The binder covers the edge of a β-sheet on its target, a DOMON-like domain-containing protein from Rhodocyclales, along with the loops beside that edge. The structures here are computed, and each gain or loss of binding is a prediction rather than a measurement.

Target sequence: MPTMPRLSPHARHPAPPGLQLAAEARLDATGLQLRYTLCGPLDRLNLPALRLAAPADGLWQHSCFEAFVALGGAAAYREFNFSPSRQWAVYDFDSYRQRSATPPPPWSANCRIERSADHLALQVTIPPRALPASGREPLQVALTAVLESADGTLSYWAQRHPTAQPDFHHREGFALMLNVEPTA

Starting sequence of the 68-residue minibinder: MDFEKDLRKLAKRHGVDYLVTAEGDDIFVKLIVPYTHSDEEAQRILELLKEILRNYGVIAKEIKLIRV

The two are predicted to dock like this:
Amino acid sequence: MPTMPRLSPHARHPAPPGLQLAAEARLDATGLQLRYTLCGPLDRLNLPALRLAAPADGLWQHSCFEAFVALGGAAAYREFNFSPSRQWAVYDFDSYRQRSATPPPPWSANCRIERSADHLALQVTIPPRALPASGREPLQVALTAVLESADGTLSYWAQRHPTAQPDFHHREGFALMLNVEPTA
Amino acid sequence: MDFEKDLRKLAKRHGVDYLVTAEGDDIFVKLIVPYTHSDEEAQRILELLKEILRNYGVIAKEIKLIRV
């Protein structure tokens, strides 16, 4: 049965048992729509508490959902971080791990977050103006996450792990190629 | 402290579920109580949930009791 693509933790950094994480992305005229769904014993994680929605730095040091977005064929890419707290961050790179001197276009993330004892879902739409190349297709995308266990250790989740160490910036991990679809 | 830790304790203690939804600046909370609880029990648990929110200064746009 078709399901949302699952993310898996990198083998070098195992996660607490019983957690399942899925992520999907869809591109249409409104922008890049993202959905992350985490299920299982969430009490085994340190999840950030809800805060006022605001930009913040260093979100990846704790549990955090991420999207890496590039225009297909381009070396440059944009990293989006979305915390379960409602905080977000955006970083531009001219090439592999080379931060751009030009700041990304300003935007405010409007995340919808659902939290219960065993379920966490985060949805967000990144409008075309906030996407690389103003959302022109095709976009090459990686959906990833950092999950912090209750003991403070991190696991690194992705659809594809191309290297022996976790490396979300590695272009071979940008496994989604997205074209604009009719608005749902 | 994180109010959701106290919500999880409440849910486990009383055999109920909850859902917190954040959208923009708004927070919505549902308390989900099985029909095996009496209406009196469900209402009492709802008041305990509201007290947790008050203790943490959480202002919910809506708090709903759902029977299942």

The binder's first strand pairs with the target strand running from R112 to S116, its first helix lies near target A49, R115 and A117, and the loop after the strand reaches target R86 and N110. Every substitution is in the binder, and each variant is compared with the parent sequence, the best design up to that point.

What does V20F do to the strand pairing, where binder V20 makes a backbone hydrogen bond with target R115? It is predicted to diminish binding, and valine stays. F20 keeps the hydrogen bond and adds packing against R115, but binder A22 loses contact with target R86. The ring may shift the strand, or simply suit it less well than valine, whose branched shape favors β-structure.

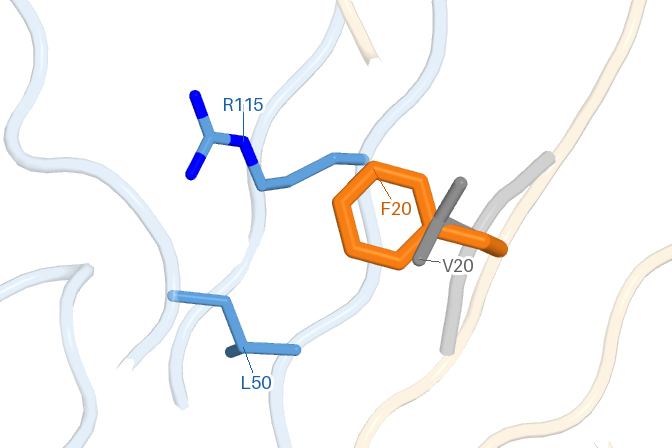
V20F beside target L50 and R115, with the old side chain gray, the new one orange and target residues blue. Throughout, dashed lines are the polar contacts of just the one model drawn; the description keeps to bonds found in a majority of the models.

Next door, binder T21 only grazes target R112, I113 and E114, so how does T21V fare? Predicted binding is stronger, and the variant becomes the parent sequence. V21 packs against target R112 and E114. Although these residues end in charges, their stems are hydrocarbon, and exchanging threonine's hydroxyl for a methyl probably gives them a better partner of the same shape.

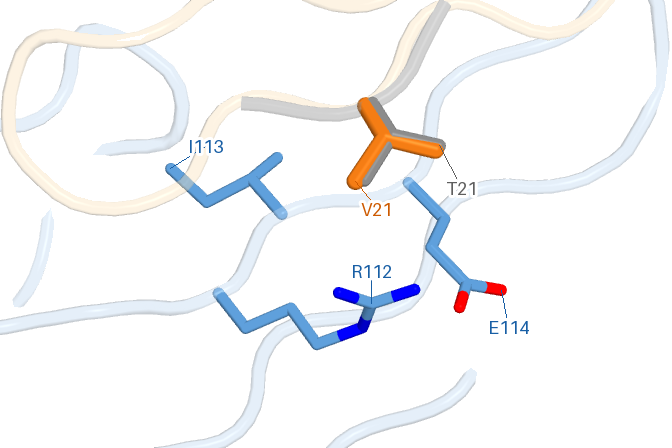
T21V with target R112, I113 and E114.

With binder V21 resting on target R112 and E114, what follows from V21H? Predicted affinity falls sharply, so V21 remains. The complex cannot be modelled with confidence, which leaves no reliable contacts to interpret. A larger, polar ring plausibly fits poorly where a compact hydrophobic side chain sat.

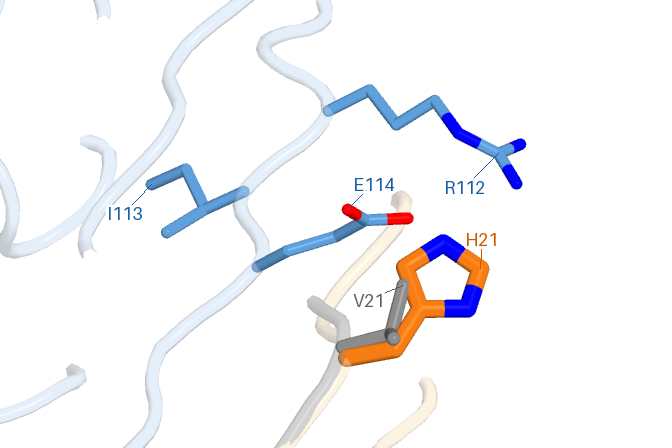
V21H with target R112, I113 and E114.

In the helix, binder E4 both packs against target R115 and forms a salt bridge with it. What happens when E4D shortens this acid? The variant is superior by the score and is carried forward. D4 keeps the salt bridge without the packing. Elsewhere, binder R8 meets target D43, binder I27 meets target R86, and binder G24 forms a backbone hydrogen bond with target C111, while binder A22 leaves target L50. The shorter acid may let the whole binder settle more favorably.

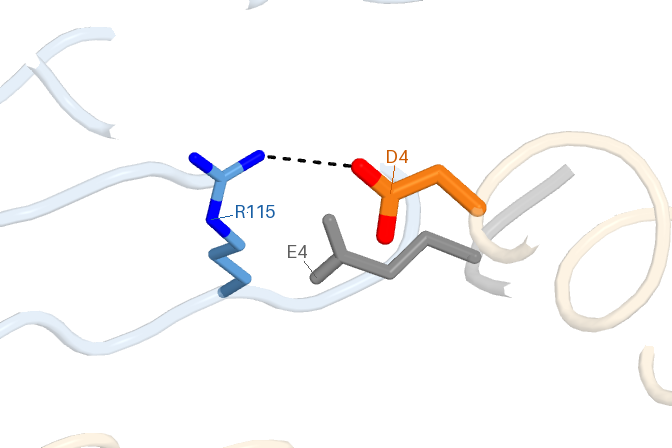
E4D with target R115.

Binder V20 and D25 use their backbones to hydrogen-bond with target R115 and R86, respectively. How does the interface respond to V20E/D25W? Predicted binding is much weaker, and neither substitution is kept. E20 retains its backbone bond and packs on target R115, but W25 merely brushes target L52 and R86, without the old hydrogen bond. The bond from binder G24 to target C111 also goes. A disturbed loop is a possible cause, though the two substitutions cannot be judged separately.

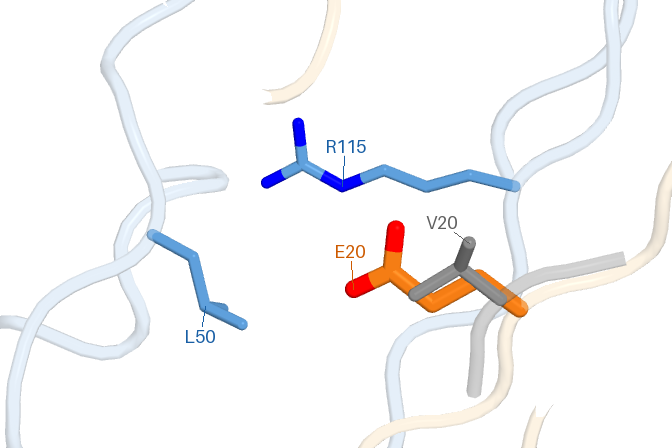
The V20E substitution of this pair, with target L50 and R115.

What about D6E/V21T, which alters binder D6, a helix residue with no lasting target contact, and V21, which lies on target R112 and E114? The pair is predicted to diminish binding and is dropped. E6 likewise has no steady partner, while T21 packs on target R112 but no longer on E114. Since threonine has already compared unfavorably with valine here, V21T is the likelier cause, although D6E may contribute.

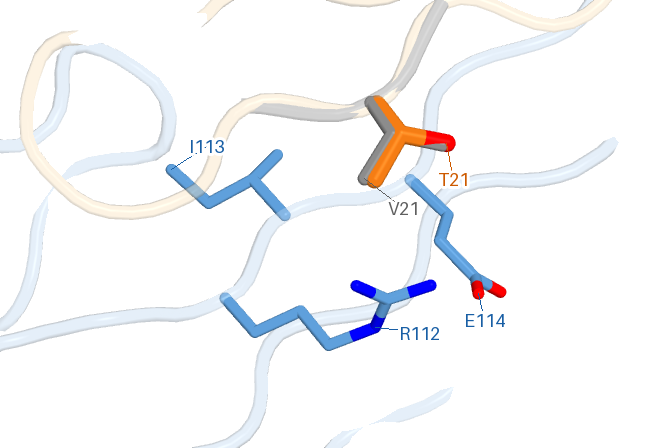
The V21T substitution of this pair, with target R112, I113 and E114.

Binder A22 touches target R86 and pairs its backbone with target I113. What is the effect of A22Q? Predicted affinity falls, and alanine stays. Q22 keeps both interactions, adds packing on target L50 and I113, and hydrogen-bonds to target R115, while binder I27 loses target L50 and R86. Partly burying a polar amide may cost more than the added contacts return.

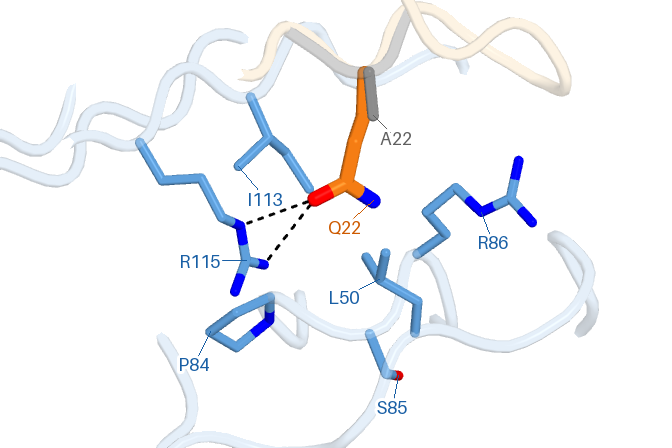
A22Q among target L50, P84, S85, R86, I113 and R115.

How do two longer hydrophobic side chains fare in V21L/A22M, replacing binder V21 on target R112 and E114, and binder A22 on target R86? The variant is inferior by the score, leaving the parent sequence unchanged. M22 spreads over target L50, R86, I113 and R115, and binder I27 again loses its contacts. L21 packs on target R112 but not E114. Leucine may lack valine's fit on the strand, or methionine may crowd its surroundings; the pair does not reveal which.

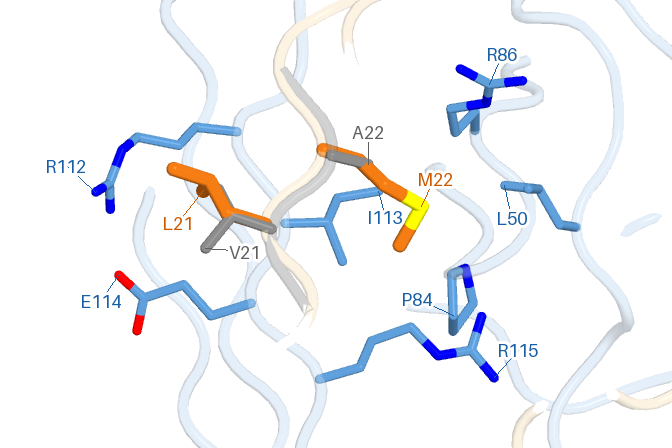
V21L/A22M with target L50, P84, R86, R112, I113, E114 and R115.

Binder E23 lies against target R112 and forms a salt bridge with it, so what does E23R do? It is predicted to diminish binding greatly and is discarded. R23 puts a positive charge close to target R112, and the neighboring backbone bond from binder G24 to target C111 is lost. Repulsion between the arginines probably loosens this end of the strand.

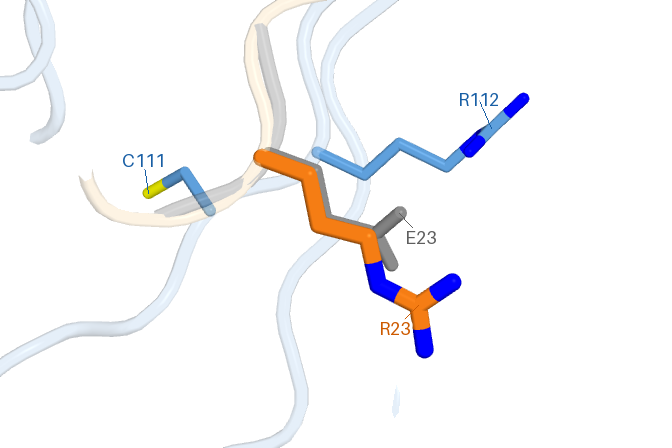
E23R with target C111 and R112.

Returning to binder V21 and its packing on target R112 and E114, what comes of V21Y? Predicted binding is far weaker, and valine is retained. Y21 packs on both residues and even hydrogen-bonds to R112, but binder G24 loses its bond with target C111. Taken with the histidine result, this suggests that a ring here is hard to reconcile with close strand pairing.

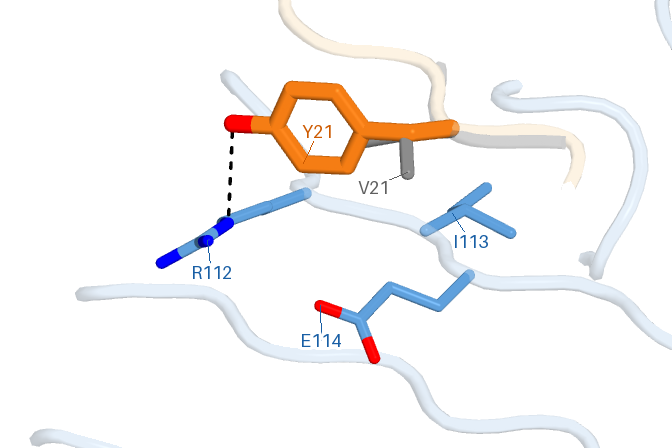
V21Y with target R112, I113 and E114.

Binder L19 makes only glancing contact with target E114, R115 and S116. Where does L19K lead? Predicted affinity falls, so leucine remains. K19 does form a salt bridge with target E114, and the contacts offer no explanation for the decline. An exposed ion pair often yields little in water, and leucine may help support the binder's own fold.

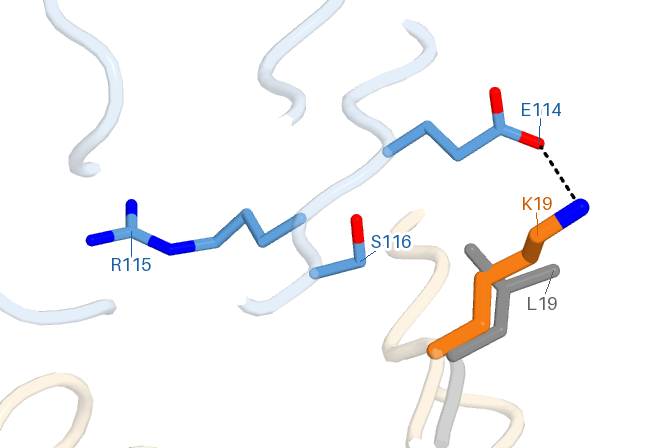
L19K with target E114, R115 and S116.

What happens with Y18F/L19D, given that binder Y18 packs on target S116 and A117 while L19 sits loosely beside target E114? The variant is far inferior by the score and is set aside. F18 preserves the tyrosine's packing, whereas D19 presses a negative charge against target E114. That repulsion, together with aspartate's poor fit to β-strands, is the likely cause, but losing the tyrosine hydroxyl could also matter.

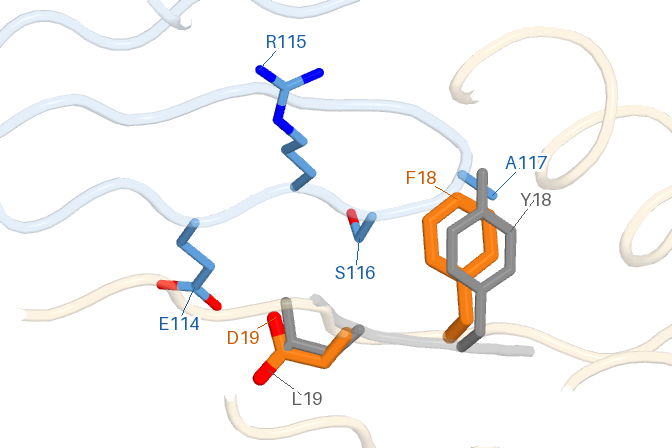
Y18F/L19D with target E114, R115, S116 and A117.

How does A22L compare with the small binder A22, which touches target R86 and backbone-bonds to target I113? Predicted binding is about the same, and the parent sequence keeps alanine. L22 holds those interactions and adds packing on target L50 and I113, but binder I27 loses target L50 and R86, and binder V21 loses target E114. Gains and losses seem to cancel. Leucine's size is evidently tolerated, which supports polarity as the trouble with glutamine.

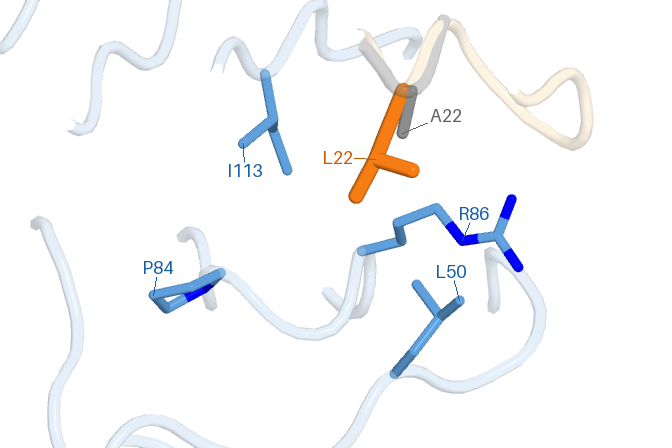
A22L with target L50, P84, R86 and I113.

Binder V20 pairs with target R115, and the backbone of binder G24 hydrogen-bonds to target R86, N110 and C111. What is the result of V20Q/G24P? Predicted affinity falls steeply, and both substitutions are rejected. Q20 keeps its backbone bond. P24 still bonds to target R86 but only packs against N110 and loses the C111 bond. Proline has no amide hydrogen and cannot adopt many of glycine's conformations, so it probably distorts the loop, though V20Q may share the cost.

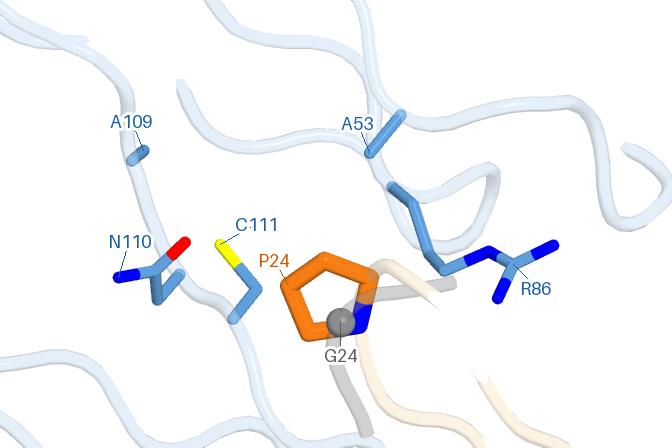
The G24P substitution of this pair, with target A53, R86, A109, N110 and C111.

What if E23Q makes binder E23, the salt-bridge partner of target R112, neutral? Predicted affinity is essentially unchanged, and glutamate stays. Q23 still packs on target R112 and makes a hydrogen bond in place of the salt bridge. A neutral polar partner appears sufficient, so the large penalty for E23R likely reflects the added arginine more than the missing acid.

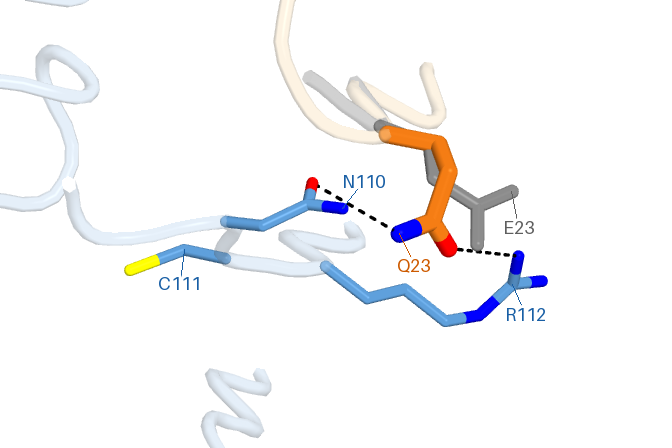
E23Q with target N110, C111 and R112.

At the binder's N-terminus, M1 has no consistent target contact and F3 packs on target L50. What does M1S/F3M bring? It is predicted to boost binding and becomes the new parent sequence. S1 forms a backbone hydrogen bond with target L47 and packs on target A49, while M3 hardly reaches target L50 and binder I27 loses it. Anchoring the terminus plausibly outweighs the lost packing, but neither substitution can be credited alone.

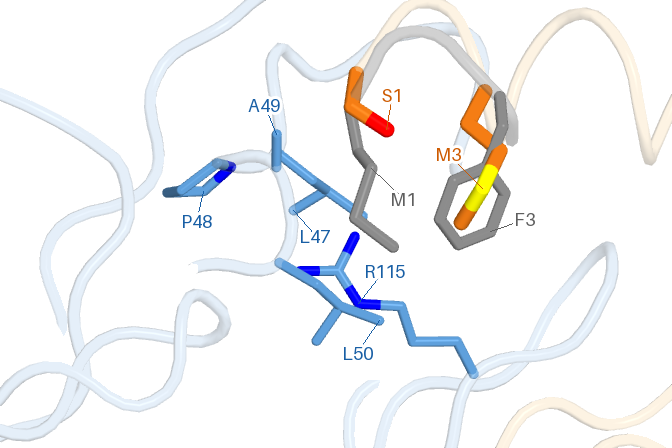
M1S/F3M with target L47, P48, A49, L50 and R115.

How does V20Y fare in this background, where binder V20 still pairs its backbone with target R115? Predicted binding is weaker, and valine is kept. Y20 preserves the bond and packs on target L50 and R115, yet binder D25 and I27 both lose target R86. As with phenylalanine, the ring seems to gain local contact at the expense of the fit farther along.

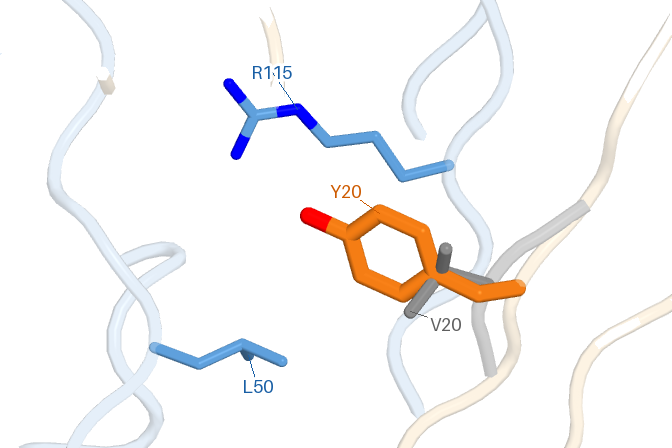
V20Y with target L50 and R115.

The best design overall carries M1S/F3M/E4D/T21V. Its predicted binding is much stronger than that of the starting design, and its interface is modelled with confidence.

Final sequence: SDMDKDLRKLAKRHGVDYLVVAEGDDIFVKLIVPYTHSDEEAQRILELLKEILRNYGVIAKEIKLIRV

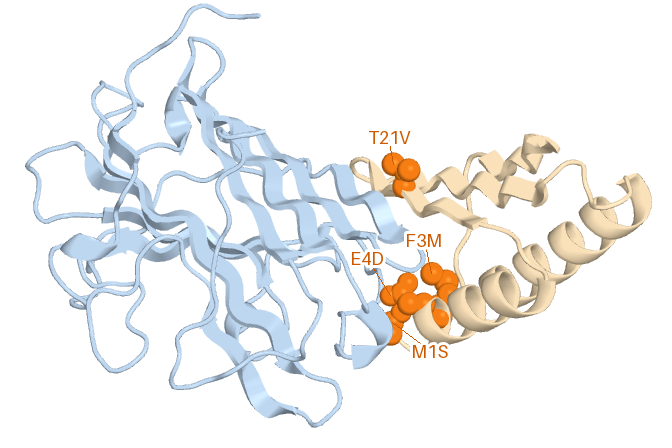
The final complex, with the target pale blue, the binder pale orange and side chains that differ from the start shown as orange spheres.

For this target, the predictions favor a closely paired strand, with the backbones of binder positions 20, 22 and 24 bonded to target R115, I113 and C111. The preferred side chains there are modest: valine at 20, alanine or leucine at 22, and glycine at 24, where the loop also grips target R86 and N110. Binder position 21 does best with valine across the stems of target R112 and E114, and position 23 with glutamate or glutamine facing target R112. Around this core, the favored design has a short acid at 4 for target R115, tyrosine at 18 on target S116 and A117, and S1, introduced together with M3, against target L47 and A49.

The predictions argue against rings at binder positions 20 and 21, glutamine at 22, lysine at 19 and a positive charge facing target R112. Less certainly, since they appear only in pairs, they also disfavor an acid beside target E114 and proline or tryptophan in the loop at 24 and 25. Extra side-chain contacts often accompany weaker predicted binding, so the fit of the whole strand and loop appears to matter more than any added touch.